The target is Galectin-1 from Coprinopsis cinerea.

Target sequence: MLYHLFVNNQIKLQDDFKAEAVATIRSSVFNSKGGTTVFNFLSAGENILLHISIRPGENAIVFNSRTKGGAWGPEERVPYAGKFKGPNPSITVLDHGDRFQILFDNATAIYYTKRIKENAAAIAYSAENSLFSSPVTVDIHGLLPPLPPA

Starting minibinder sequence: DKSPRYILIDLEKDTLLYVSIKRLKEVPKEIAKDLAEVLKDDDIKSEKSLKRVEEIQKKNKGKYRIFPID

Nothing here was measured in a laboratory; both the structures and the effects of the mutations are computed predictions.

The first mutant carries I7T, in strand 1 of the binder. The starting design has no reliable placement on the target, so I7 has no contacts to report. As a result of I7T, predicted affinity is lost. The mutant cannot be placed with confidence either, which leaves the loss unexplained, and the starting design remains the baseline.

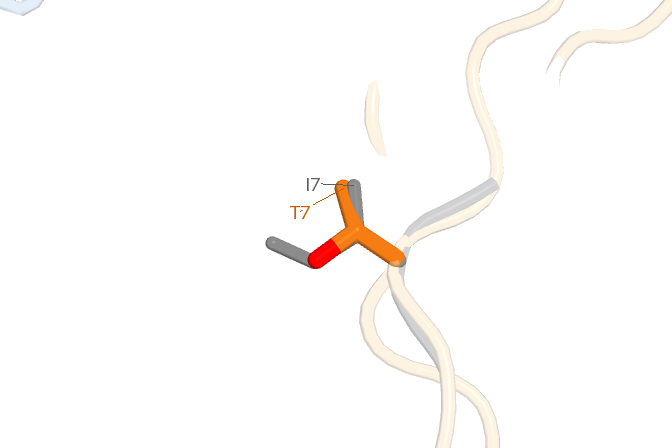
I7T, with the old binder laid onto the new pose, the old side chain gray and the new one orange; target residues, blue in close-ups, are too distant to appear. Dashes in these pictures mark polar contacts in a single prediction; the text follows the consensus of the predictions, so the two can differ.

F67V replaces an aromatic ring in strand 3, also without known contacts, with a small branched side chain. With this variant, predicted affinity roughly matches the baseline. The pose is still uncertain, and F67 stays.

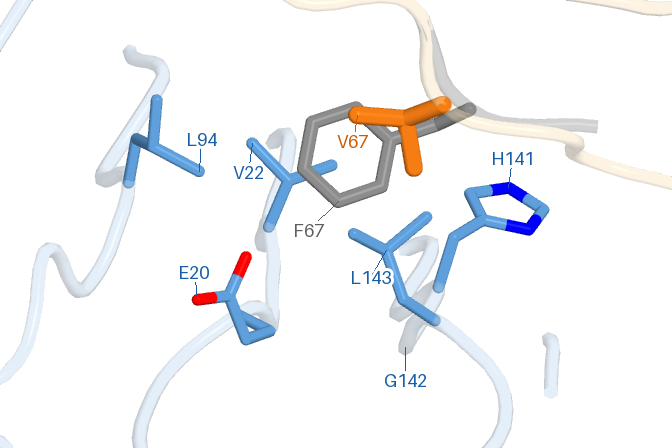
F67V, with target residues including V22, L94, H141 and L143.

D14N removes a negative charge from strand 2, where no target partner can be assigned to the aspartate. The mutation is a predicted loss for binding. There is no dependable pose to show why, and it is dropped.

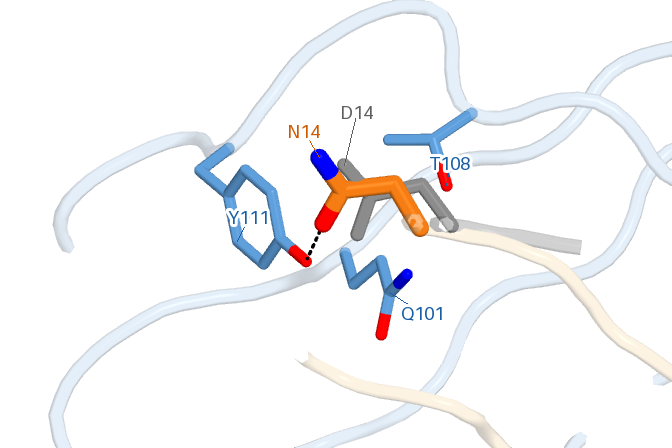
D14N, with target Q101, T108 and Y111.

The next mutant combines E54Q in helix 2 with P68V in strand 3; neither original residue has established contacts. The pair greatly improves predicted affinity and becomes the baseline. The binder now takes a defined position against the target's C-terminal tail. Q54 rests on target L147, while V68 lies against target L144 and forms a backbone-to-backbone hydrogen bond with it. Valine suits a strand and has the amide hydrogen that proline lacks, so it plausibly lets strand 3 pair with the tail. The mutations arrive together, however, and neither can take the credit alone.

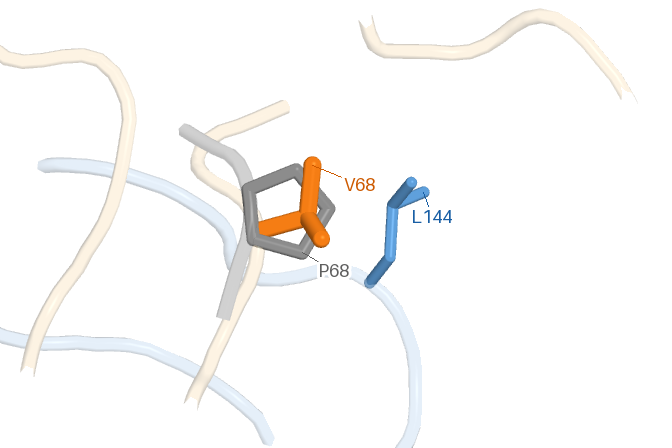
P68V, with the old binder laid onto the new pose and target L144 drawn.

K45M and K58I exchange two lysines for hydrophobic residues. K45, in a binder loop, leans on target L144, while K58, in helix 2, has no lasting contact. The computed effect is unfavorable for binding, and both lysines stay. M45 still meets L144, and I58 only grazes target P149. Binder I7 and L50 pick up contacts with the tail, but V68 loses its packing against L144. The added hydrophobic surface seems to find little to bury itself against, though the cost cannot be assigned to either mutation.

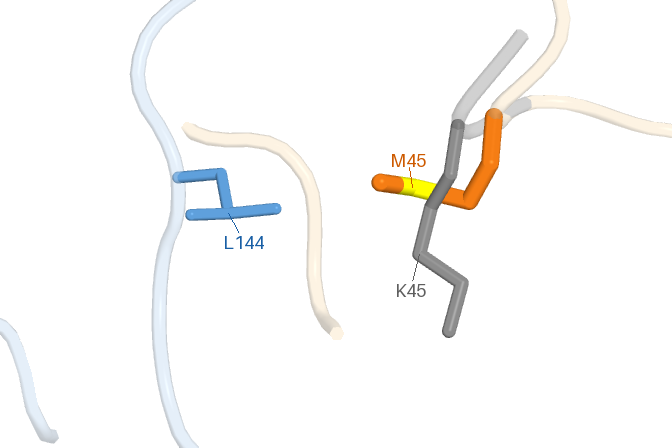
K45M, with target L144.

Y18P and D70R change strand 2 and the binder's C-terminus. Y18 lies against target T24 and hydrogen bonds to it; D70 makes a backbone hydrogen bond with target G142 and touches G142 and L144. As a result of the pair, modelled affinity is lost, and the baseline stands. R70 keeps the aspartate's contacts, whereas P18 has no stable contact, and binder D14 and V68 each lose some packing. Proline disturbing the strand is a likely cause, but the charge reversal at position 70 may contribute.

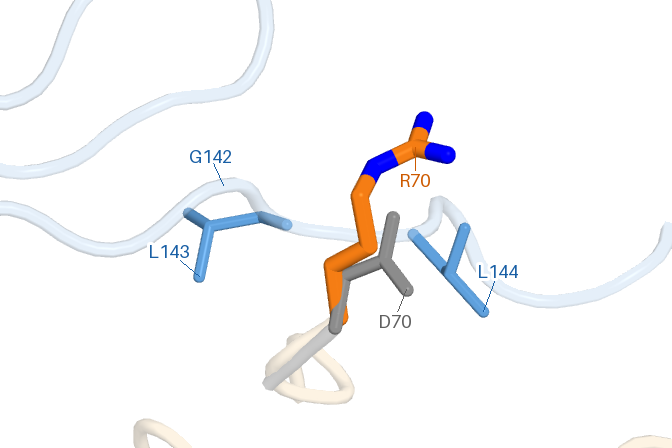
D70R, with target G142, L143 and L144.

D14N is now tried on the baseline carrying Q54 and V68. Here D14 hydrogen bonds to target Q101, T108 and Y111, pairs its backbone with T108, and sits against T108 and Y111. With asparagine, predicted affinity decreases relative to the baseline, so D14 is retained. N14 keeps the hydrogen bonds to T108 and Y111 but gives up the bond to Q101 and the packing on Y111. Binder Q54 also leaves target L147. A charged carboxylate probably suits this cluster of hydrogen bond donors better than a neutral amide does.

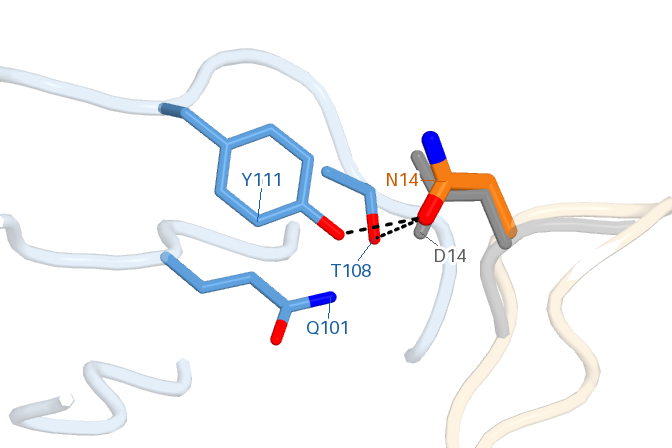
D14N beside target Q101, T108 and Y111.

K2D reverses a charge in the binder's N-terminal loop, where K2 makes no persistent contact with the target. It is a predicted gain for binding and joins the baseline. D2 makes no persistent contact either, and the only addition is some way along the chain, between binder F67 and target P145. The contacts do not readily explain the gain; a longer-range electrostatic effect is one possibility.

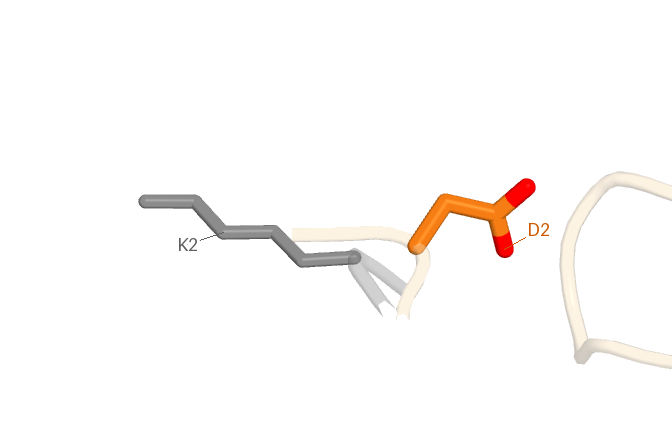
K2D, with no target residue near enough to draw.

Y18R puts a long, positive side chain in strand 2, where the tyrosine covers target V22 and T24 and hydrogen bonds to T24. This leaves predicted affinity about as it is. R18 hydrogen bonds to target T24, T92 and N106, but sits near the like charge of target R26. Binder I7, D14 and T15 each lose a contact, while L50 and R65 gain some on the tail. Repulsion and lost packing may offset the new bonds. The baseline keeps Y18.

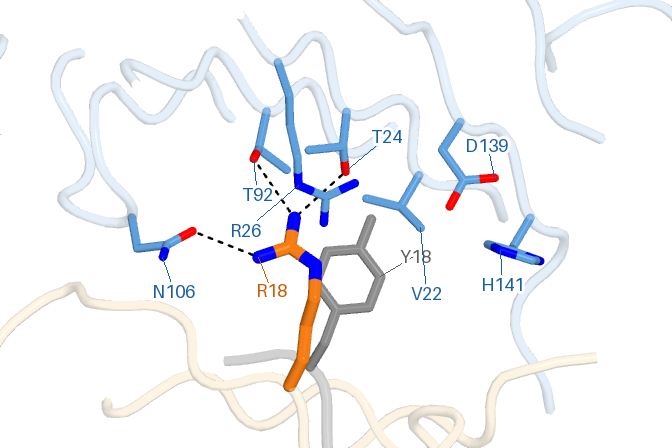
Y18R, with target residues including T24, R26, T92 and N106.

Y18L removes both the ring and the hydroxyl of the same tyrosine on target V22 and T24. The modelled effect is about neutral for binding, and the mutation is not adopted. L18 only brushes target T24 and R26. Binder P4, I7 and T15 gain contacts, while D14 loses its bond to target Q101 and its packing on Y111. The tyrosine's contacts therefore appear replaceable. D14N loses those same interactions at position 14, so their loss alone may not explain its penalty.

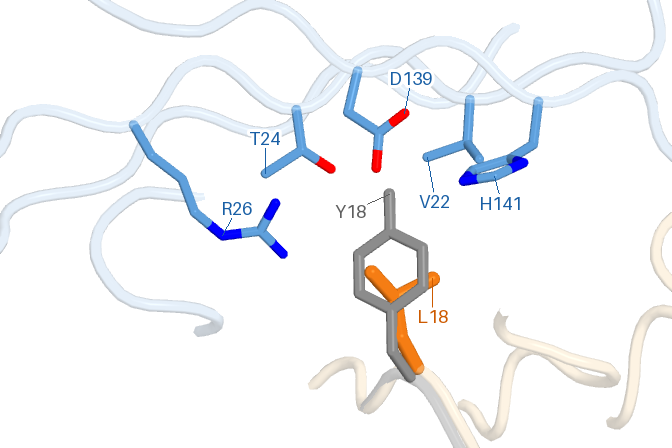
Y18L, with target residues including V22, T24 and R26.

Q54I changes the helix 2 glutamine that rests on target L147 and hydrogen bonds to the backbone of P148. As a result of Q54I, predicted affinity is gained, and the mutation enters the baseline alongside K2D and P68V. I54 gives up the hydrogen bond and packs against both L147 and P148. Binder K58 now reaches target A150, R65 bonds to the backbone of L147, and P4 meets H141, although F67 and D70 each lose a contact. A branched hydrocarbon is probably a better match than a polar amide for this stretch of leucine and proline.

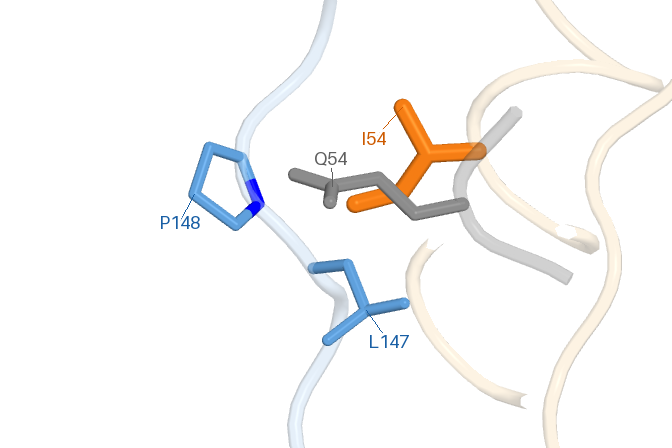
Q54I, with target L147 and P148.

I7L and V68I are conservative mutations in strands 1 and 3. I7 touches target V22, and V68 holds target L144 through both packing and a backbone hydrogen bond. In this mutant, computed affinity falls below the baseline, and neither mutation is kept. L7 reaches target L94 and L143 as well as V22, and I68 preserves the valine's contacts. Elsewhere, binder P4 parts from target H141, Y18 from V22 and L50 from L147, while other contacts form along the tail. The interface may be seated less well, but this mutant alone cannot show which mutation is responsible.

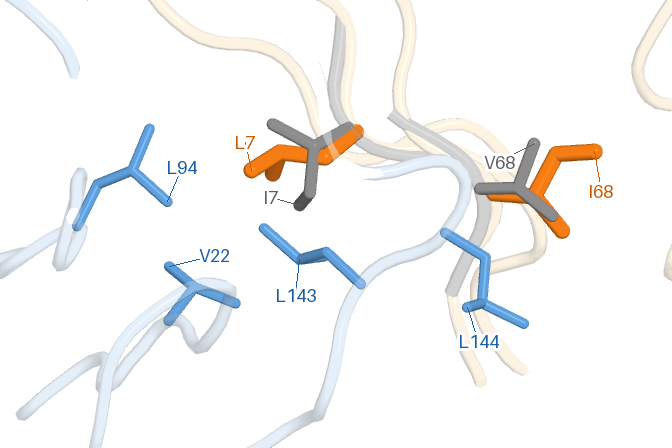
V68I and I7L, with target V22, L94, L143 and L144.

Y18F removes the hydroxyl from the tyrosine on target V22 and T24, and I69F enlarges a residue in the binder's C-terminal loop that lies on target H141. Together they are predicted to be roughly binding-neutral, so the baseline is unchanged. F18 retains only V22, while F69 spans H141 and L143. A small loss and a small gain could be cancelling, or neither mutation may matter much.

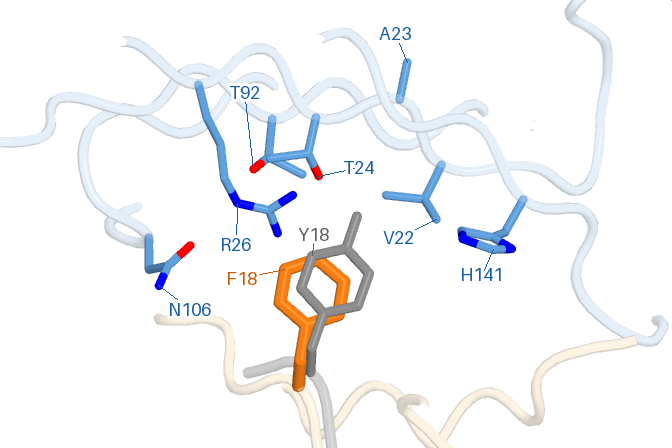
Y18F, with target residues including V22, T24, R26 and H141.

D14N is next made on the baseline containing D2 and I54, where the aspartate still hydrogen bonds to target Q101, T108 and Y111. It weakens predicted affinity and is set aside. N14 again lacks the Q101 bond and the Y111 packing, and binder P4, Y18 and L50 each lose a contact, while Q57 and F67 gain some. The same outcome on different backgrounds supports a preference for the carboxylate itself.

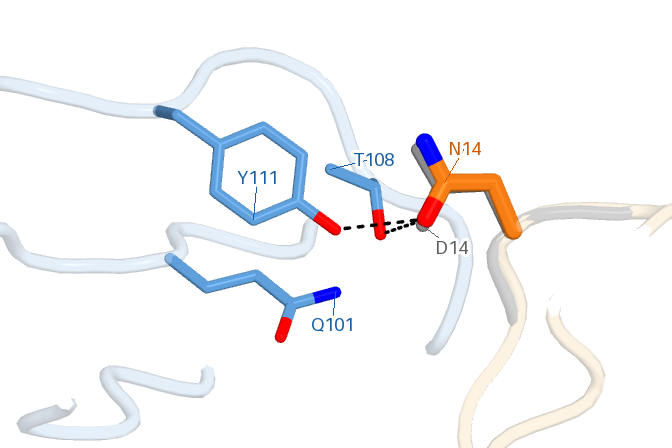
D14N, shown with Q101, T108 and Y111 of the target.

I7L on its own shifts the branch point of the strand 1 side chain that touches target V22. The predicted effect is unfavorable for binding, and I7 stays. L7 again adds target L94 and L143, and again binder P4 leaves H141 and Y18 leaves V22. This mutation could therefore account for the loss seen when it is paired with V68I. Leucine may nudge its neighbors out of place, or support the strand less well than the beta-branched isoleucine, despite touching more of the target.

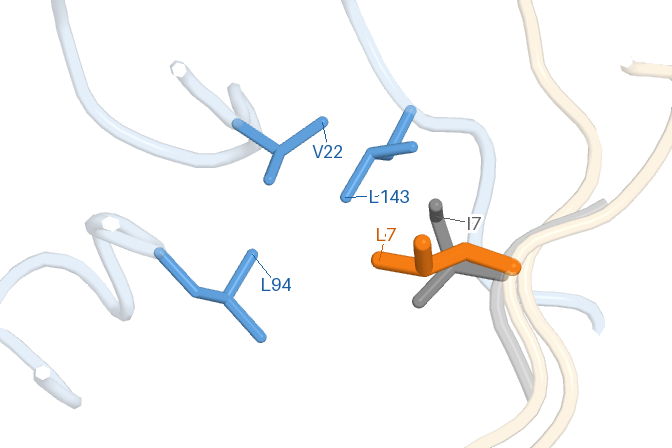
I7L, with target V22, L94 and L143.

Y18M and V68I replace the strand 2 tyrosine on target V22 and T24 and the strand 3 valine on target L144. As a result, predicted affinity is neither clearly gained nor lost, and the baseline holds. M18 makes only glancing contact with target R26 and H141. I68 keeps the backbone bond and packing with L144 and extends to L147. Both substitutions seem tolerable, at least together, which fits I7L being the costly part of the earlier pair.

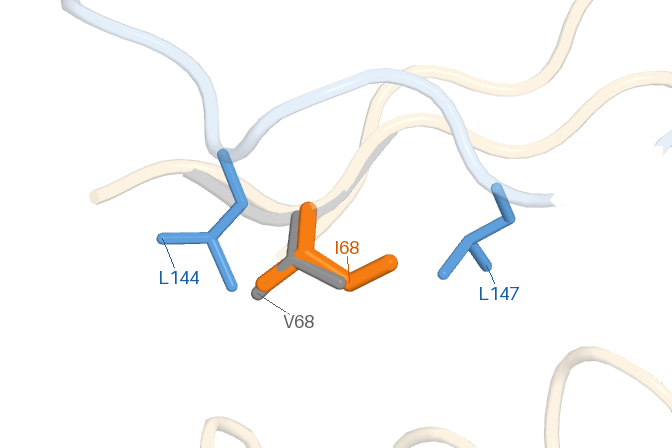
V68I, with target L144 and L147.

The best design overall carries K2D, E54I (by way of Q54) and P68V. It is predicted to bind far better than the starting design, and its interface is modelled with confidence.

Final sequence: DDSPRYILIDLEKDTLLYVSIKRLKEVPKEIAKDLAEVLKDDDIKSEKSLKRVIEIQKKNKGKYRIFVID

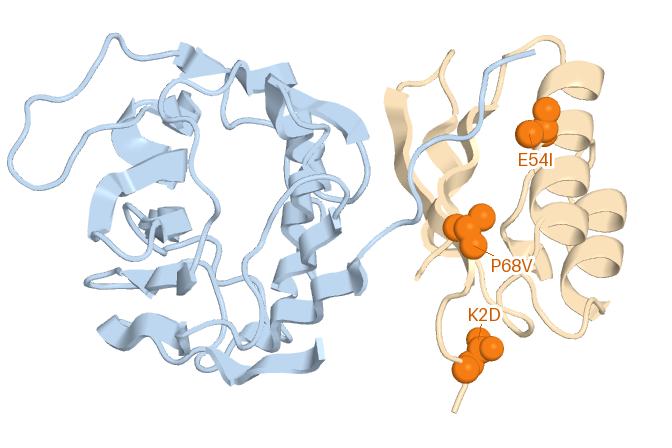
The whole final complex, with the target pale blue, the binder pale orange and the side chains changed by K2D, E54I and P68V as orange spheres.

The predictions favor a binder that runs along the target's C-terminal segment, from H141 to A150, pairing with its backbone and covering its leucines. Binder position 68 calls for a strand-forming residue such as valine to bond with target L144, while the backbone at position 70 pairs with G142. Position 54 does better with isoleucine than glutamine against target L147 and P148. Binder P4, K45, L50, K58, F67 and I69 complete the packing, and R65 bonds to the tail's backbone.

On the target's strands, the models favor aspartate at binder position 14, facing Q101, T108 and Y111, and isoleucine at position 7, against V22. Binder T15 and L16 extend this patch over target A107, L103 and N106. Position 18 accepts varied side chains, with none tried bettering tyrosine, and position 2 prefers aspartate to lysine without a steady contact to explain it. The predictions argue against asparagine at 14 and leucine or threonine at 7. On the weaker evidence of paired mutations, they also discourage proline at 18 or 68, and combining K45M with K58I.